# Fitting a nanobody to an ABM domain-containing protein

An arginine stands out at the binding site of this ABM domain-containing protein, placing a positive charge beside a largely hydrophobic helical surface.

Target sequence: MWAVTRSIKFQNKLAKEAIINALKSRSKDMFQDGDMIIRAFTNVTENSIEIFHLFKNKEYVNKQRAGWTNQFWQDIREMGGTVSFTEGECEVEYSPRIDLKDFSKIE

Starting nanobody sequence: QVKLQQSGGGLVQPGGSLRLSCAASESSSREVNEGWYRQAPGNQRELVATIQKDGKASYADSVKGRFTISRDNAKNTVYLQMNNLEPGDTAVYYCNLLPDDPRRGLIFYWGQGTQVTVSS

The predicted pose of the binder on its target:
């Protein structure tokens, strides 16, 4: 599996809310066509967020970058936001007391 | 491809009003956000007002109660009514469309910018 974590600081709370809503509007397409397995949003401050993405492998990340996502992150930077990321191979562990199906509100 | 054409703006005294317009060249069946950004000299762009497809409007704290965003779907046009203008509202104003188009993804479309100057 391959993970990408993005740290984003927005100009204001309104911009944070607008951009996160836009990202969530694409959730079905990202899970289906982008082979995204998990996405988690961590509200760090009122003007910043951390987004964890888990993909099947790096090939799916490269496919997304060849599409619209690279330009999307660049547009945020040009509007005065900061966007940084880390990525790498990811080994996942989870509690045996959790059913991952119960974690999702969308099936 | 969507093109955004802005109109309105200009010079106004403090306490005055202006209405900005932003006409889109085509409609989108899946618009995510339409909004107004502003950029004062030496600063980065700042989102000041948004309107969702369902008509829900949201505002930055600095403009609440003074600015009103609205949309005319028949004309594919978004408006920004700016009342009780202050010198701190002086900026270039940009309209923005972020359509949710399966083929184009989340790509920002920008108007050309409109100068607003509030000066006595």
């Amino acid at each position: 599996m391959w993970a990408v974590t993005r740290s984003i600081k927005f100009q204001n709370k309104l911009a944070k809310e607008a951009i996160i809503n836009a990202l969530k509007s694409r959730s079905k397409d990202m899970f289906q066509d982008g082979d995204m397995i998990i996405r988690a949003f961590t509200n760090v401050t009122e003007n910043s967020i951390e987004i964890f993405h888990l993909f099947k492998n790096k090939e799916y990340v490269n496919k997304q970058r060849a599409g619209w996502t690279n330009q999307f992150w660049q547009d945020i930077r040009e509007m005065g936001g900061t966007v940084s990321f880390t990525e790498g191979e990811c080994e996942v562990e989870y509690s045996p007391r959790i059913d991952l199906k119960d974690f999702s509100k969308i099936e | 491809q969507v093109k955004l054409q802005q109109s309105g703006g200009g010079l106004v005294q403090p306490g005055g009003s202006l209405r900005l317009s932003c006409a889109a060249s085509e409609s989108s069946s899946r618009e995510v956000n339409e909004g107004w950004y502003r950029q004062a000299p030496g600063n980065q762009r700042e989102l000041v007002a948004t309107i969702q497809k369902d008509g829900k409007a949201s505002y930055a704290d600095s403009v609440k109660g003074r600015f009103t965003i609205s949309r005319d779907n028949a004309k594919n046009t978004v408006y920004l009514q700016m009342n009780n203008l202050e010198p701190g509202d002086t900026a270039v104003y940009y309209c923005n469309l972020l359509p949710d188009d399966p083929r184009r993804g989340l790509i920002f479309y920008w108007g050309q910018g409109t100068q607003v100057t509030v000066s006595s």

That arginine is target R26. Numbering runs sequentially along each chain and follows no antibody scheme. All structures and binding effects here are computed, and none is measured. Each trial modifies the parent, meaning the best design so far, and only improvements carry forward.

## Trial 1

Binder N33 in CDR1 hydrogen-bonds to the backbone of target A18, while D101 in CDR3 grazes target R26. What do N33->F and D101->V do?

Result: The pair is predicted to boost binding and becomes the parent. F33 packs against A18, and V101 has no lasting contact. A large nonpolar side chain may suit the alanine surface better than an amide, though either replacement could be responsible.

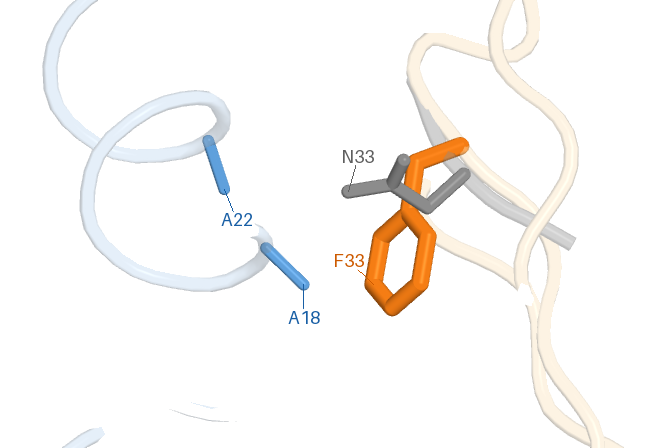
N33->F near target A18 and A22, with the old side chain gray, the new one orange and target residues blue. Here and below, any dashes link polar atoms that lie close in one sampled model; some don't hold up in repeat predictions, and the text doesn't count them.

## Trial 2

Binder T50 in CDR2 rests against target L14. How does T50->S fare?

Result: Predicted affinity falls. S50 only brushes L14, probably because serine lacks the methyl group that threonine offers the leucine.

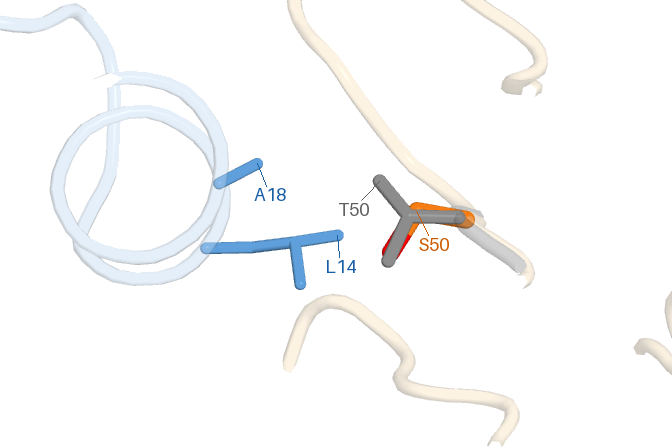
T50->S beside target L14 and A18.

## Trial 3

In the binder's CDR3, D100 forms a salt bridge with target R26, and P102 has no regular partner. What follows from D100->N with P102->K?

Result: Predicted binding is about the same. N100 lies against R26 and hydrogen-bonds to it and to target S25, including the serine's backbone. K102 skims target D29. The new bonds may offset the lost salt bridge.

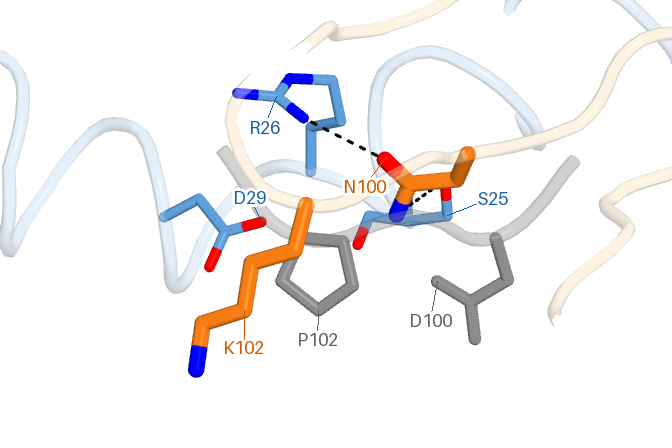
D100->N and P102->K with target S25, R26 and D29.

## Trial 4

Binder N96 in CDR3 makes no persistent target contact. What if N96->H accompanies D100->N, which again replaces the salt-bridge partner of target R26?

Result: Expected affinity hardly moves, so the parent stays. H96 finds no partner, N100 bonds to R26 and the backbone of target S25, and binder L98 gains packing against target F72. The exchange again looks even.

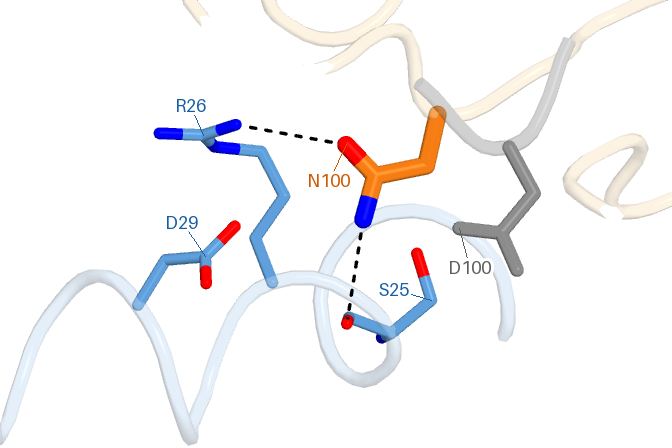
D100->N near target S25, R26 and D29.

## Trial 5

Binder L98 in CDR3 just reaches target A22 in the parent. What does L98->F do?

Result: It is expected to reduce affinity. F98 packs against A22, but binder L106 loses its packing on target A22 and L23. The ring seems to gain its place at a neighbour's expense.

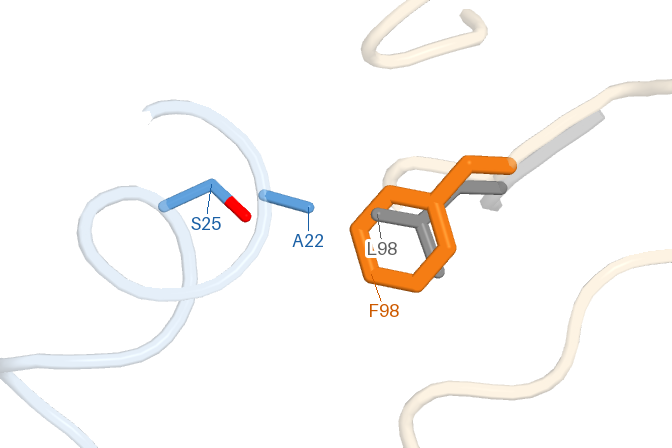
L98->F beside target A22 and S25.

## Trial 6

In CDR3, binder P102 has no stable contact, and R104 grazes target W68. How do P102->F and R104->S affect the design?

Result: Predicted affinity falls sharply. F102 remains unengaged, and S104 brushes target R26 and W68. These contacts do not explain so large a loss, which might reflect a changed loop shape.

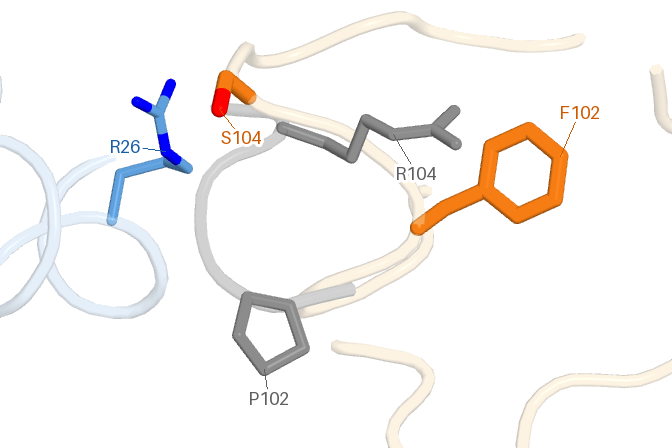
P102->F and R104->S near target R26, with the old binder laid onto the new pose.

## Trial 7

Binder V101 has no lasting partner, and G105, also in CDR3, lightly touches target R26 and W68. What comes of V101->F with G105->S?

Result: Together they are predicted to diminish binding, although the F101 backbone hydrogen-bonds to R26 and S105 packs against W68. Glycine permits backbone angles that other residues resist, so loop strain could outweigh the added contacts.

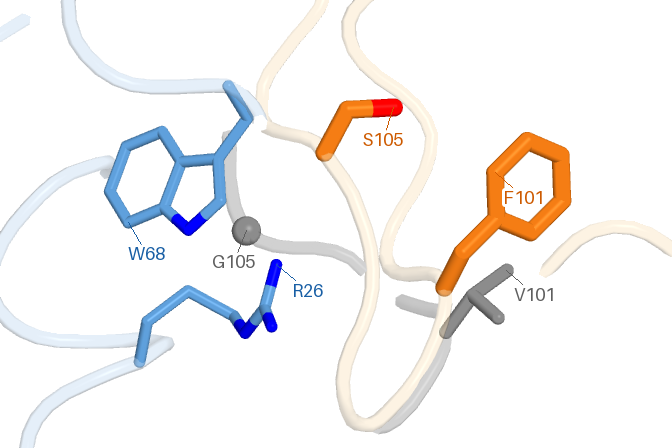
G105->S and V101->F with target R26 and W68.

## Trial 8

Binder F108 in CDR3 sits against target I19, F72 and D75. What happens when F108->Y is combined with V101->D, a reversion at an unengaged position?

Result: Predicted affinity holds roughly level. Y108 keeps F72 and D75 and trades I19 for target M79, while D101 grazes target R26 again. Retaining an aromatic ring probably preserves most of the fit.

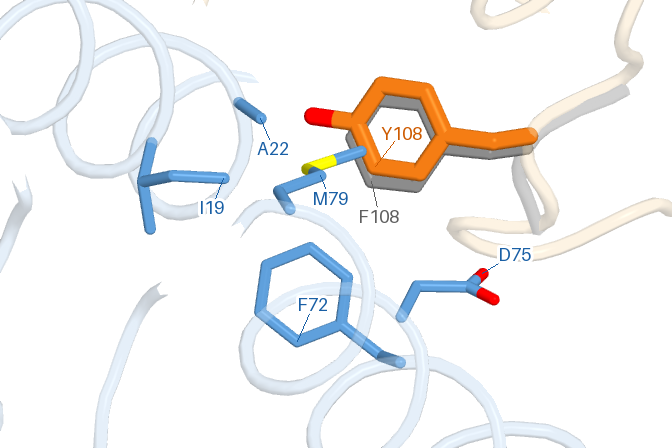
F108->Y among target I19, A22, F72, D75 and M79.

## Trial 9

Binder L106 in CDR3 nestles among target A22, L23, R26, W68 and F72, and Y59 in CDR2 skims target L14. What is the effect of Y59->W with L106->F?

Result: The replacements are expected to reduce affinity. Both new residues keep their predecessors' partners, so the contacts give no clear cause. A rigid ring may fit the hollow around position 106 less well than leucine.

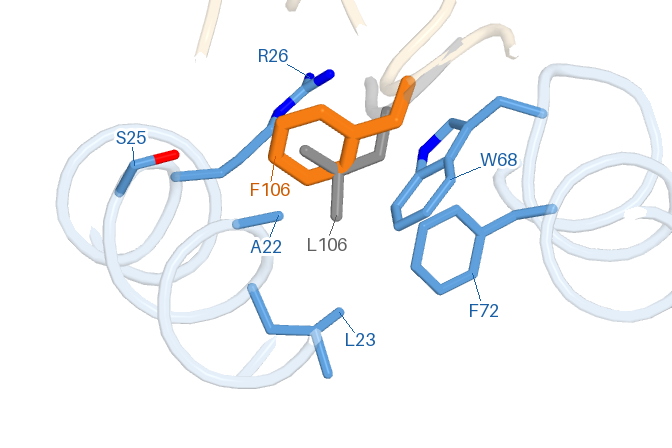
L106->F among target A22, L23, S25, R26, W68 and F72.

## Trial 10

In CDR3, binder G105 brushes target R26 and W68, while F108 presses on target I19, F72 and D75. How do G105->F and F108->K fare?

Result: They are predicted to diminish binding greatly. The complex cannot be modelled reliably, so the new contacts are unknown. Putting a charge on a mostly nonpolar patch and crowding the glycine position are both plausible causes.

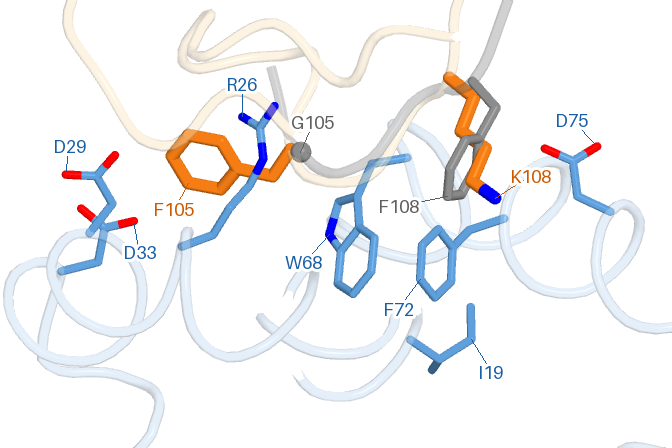
F108->K and G105->F with target residues including I19, R26, W68, F72 and D75.

## Trial 11

Binder P99 in CDR3 has no regular target contact, and its neighbour D100 pairs with target R26. What do P99->E and D100->N do together?

Result: Predicted affinity rises, and this design becomes the parent. N100 packs against R26 and hydrogen-bonds to it and to target S25. E99 has no steady partner, and binder L106 loses packing on target W68. Since earlier pairs containing D100->N are neutral, E99 may contribute through loop shape or charge.

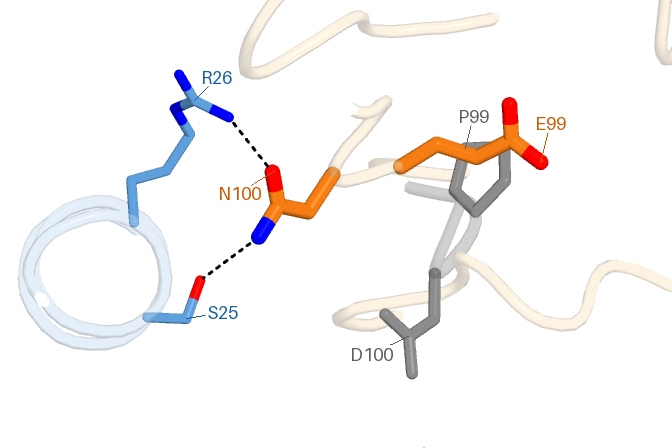
D100->N and P99->E near target S25 and R26, with the old binder laid onto the new pose.

## Trial 12

Binder F33 in CDR1 now lies against target A18 and I19, while N96 in CDR3 remains unengaged. What follows from F33->M with N96->E?

Result: Little changes in predicted binding. M33 packs against A18, E96 finds no partner, and binder N100 loses its bond to target S25. Methionine appears large and nonpolar enough to stand in for the ring.

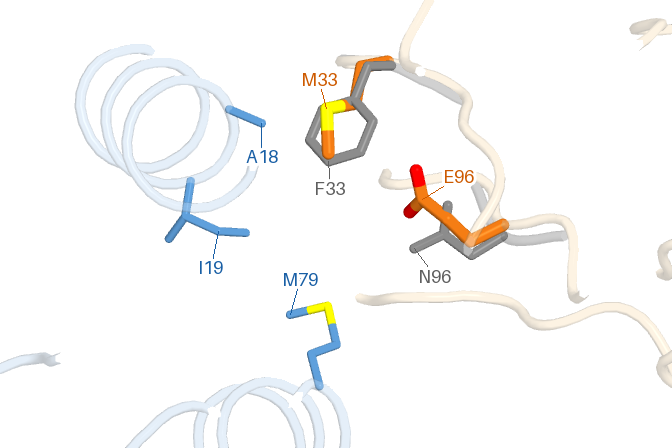
F33->M and N96->E with target A18, I19 and M79.

## Trial 13

With binder F33 on target A18 and I19, and G105 grazing target R26 and W68, what do F33->T and G105->Q do?

Result: Predicted affinity falls. T33 scarcely reaches A18, and Q105 makes only glancing contact with target R26, W68, T69, F72 and W73. Binder L98 gains packing on target A22, while framework R45 loses it on target M79. Reduced coverage of A18, loss of the glycine, or both may be responsible.

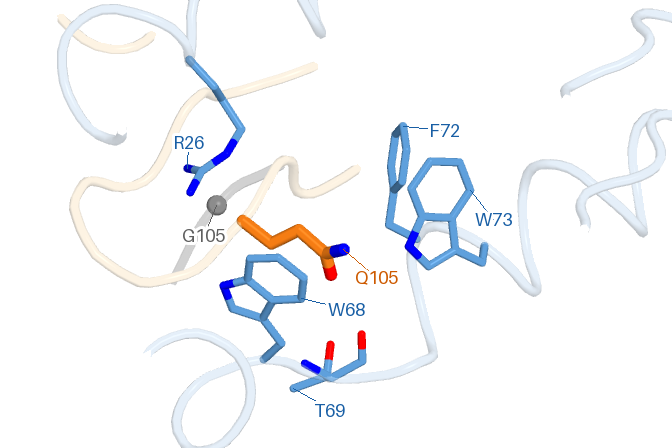
G105->Q near target R26, W68, T69, F72 and W73.

## Trial 14

Binder Y59 in CDR2 skims target L14, and L106 in CDR3 fits against target A22, L23, R26 and F72. How does Y59->I with L106->Y turn out?

Result: The pair is predicted to diminish binding. I59 still skims L14. Y106 keeps leucine's partners and adds hydrogen bonds to the A22 and L23 backbone, while binder N100 loses its bond to target S25. As in trial 9, a ring may be too bulky here, but both trials also alter position 59.

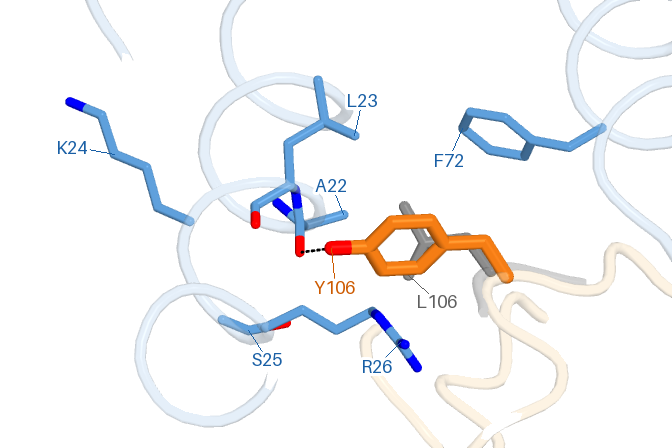
L106->Y among target A22, L23, K24, S25, R26 and F72.

## Trial 15

Binder V32 in CDR1 rests on target A22, and F108 in CDR3 contacts target I19, F72, D75 and M79. What happens with V32->S and F108->I?

Result: Affinity is expected to drop steeply, and no dependable pose emerges. Serine removes nonpolar surface and isoleucine lacks a flat aromatic face, so either could undermine the hydrophobic packing.

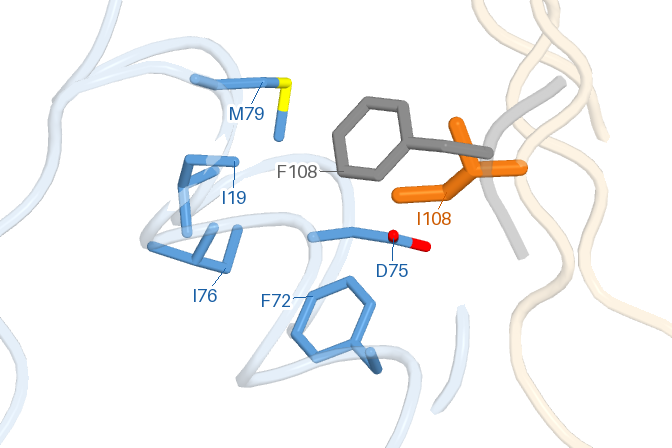
F108->I with target I19, F72, D75, I76 and M79.

## Trial 16

Binder N96 in CDR3 still has no persistent target contact. What does N96->H do alone?

Result: It is expected to enhance affinity and is carried forward. H96 has no steady partner, but the binder's framework gains hydrogen bonds, from Y37 and R45 to the backbone of target E78 and from E46 to target N12. Binder Q44 loses packing on target G80, and N100 loses its bond to target S25. Histidine may act indirectly by shifting how the framework sits. This design differs from that of trial 4 only by P99->E, which suggests that E99 helps in this combination.

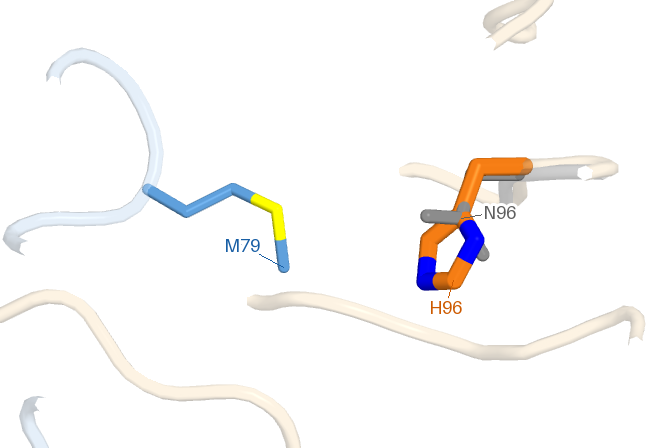
N96->H with target M79.

## Trial 17

In CDR2, binder K53 has no lasting contact, and S58 brushes target L14. What comes of K53->S with S58->G?

Result: Predicted affinity falls, although contacts at both positions stay much the same. Binder F33 gains packing on target I19, but Y37 loses its hold on target E78 and M79, and E46 its bond to target N12. A more flexible CDR2 might unsettle the framework contacts.

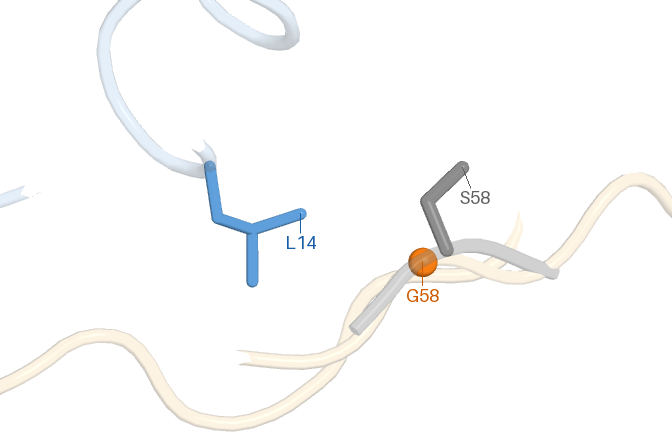
S58->G beside target L14.

## Trial 18

Binder F33 in CDR1 lies against target A18. What does F33->Y do?

Result: Predicted binding is essentially unchanged, and the parent stays. Y33 keeps the A18 packing, though binder E46 loses its bond to target N12 and F108 its packing on target I19. The added hydroxyl seems tolerated without benefit.

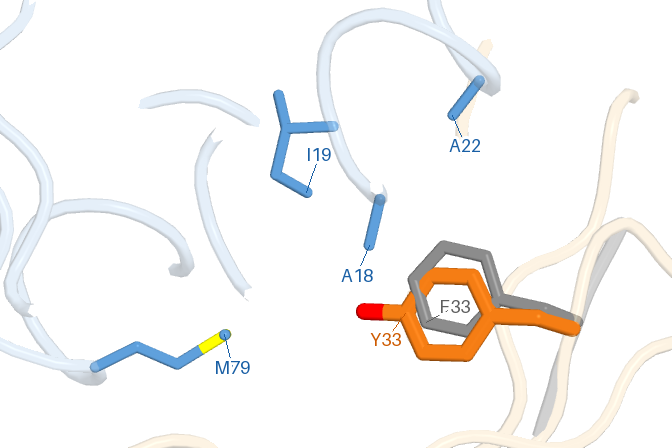
F33->Y near target A18, I19, A22 and M79.

## What this target wants

The best design comes from trial 16 and carries N33->F, N96->H, P99->E, D100->N and D101->V. Its interface is confidently modelled, and it is predicted to bind far better than the starting nanobody.

Final sequence: QVKLQQSGGGLVQPGGSLRLSCAASESSSREVFEGWYRQAPGNQRELVATIQKDGKASYADSVKGRFTISRDNAKNTVYLQMNNLEPGDTAVYYCHLLENVPRRGLIFYWGQGTQVTVSS

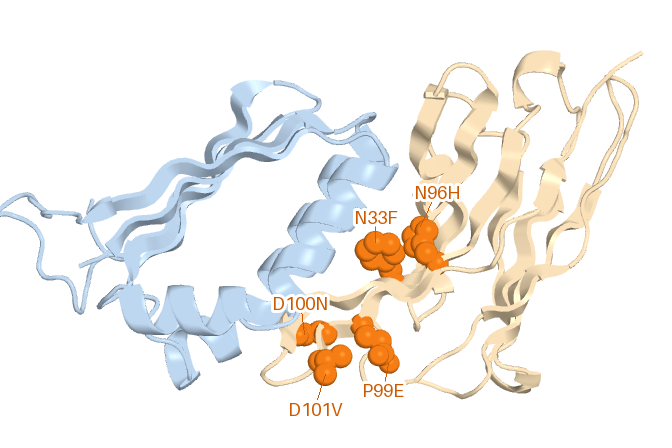
The final complex, with the target pale blue, the binder pale orange and side chains that differ from the start as orange spheres.

The predictions favor a hydrophobic centre built on the binder's CDR3: leucine at 106 against target A22, L23, R26 and F72, and phenylalanine or tyrosine at 108 against target F72, D75 and M79. Around it, they favor a large, mostly nonpolar residue at 33 over target A18, valine at 32 on target A22, and threonine at 50 on target L14.

Target R26 accepts aspartate or asparagine at binder position 100, and the best predicted combination joins N100 with E99 and H96. The binder's framework also carries the interface, with Y37, R45 and W110 around target M79, and E46 and L47 at target N12.

The predictions disfavor phenylalanine at binder position 98 and serine at 50. With less certainty, because the replacements come in pairs, they also argue against rings at 106, lysine or isoleucine at 108, small polar residues at 32 or 33, replacing G105, and disturbing P102 with R104 or K53 with S58.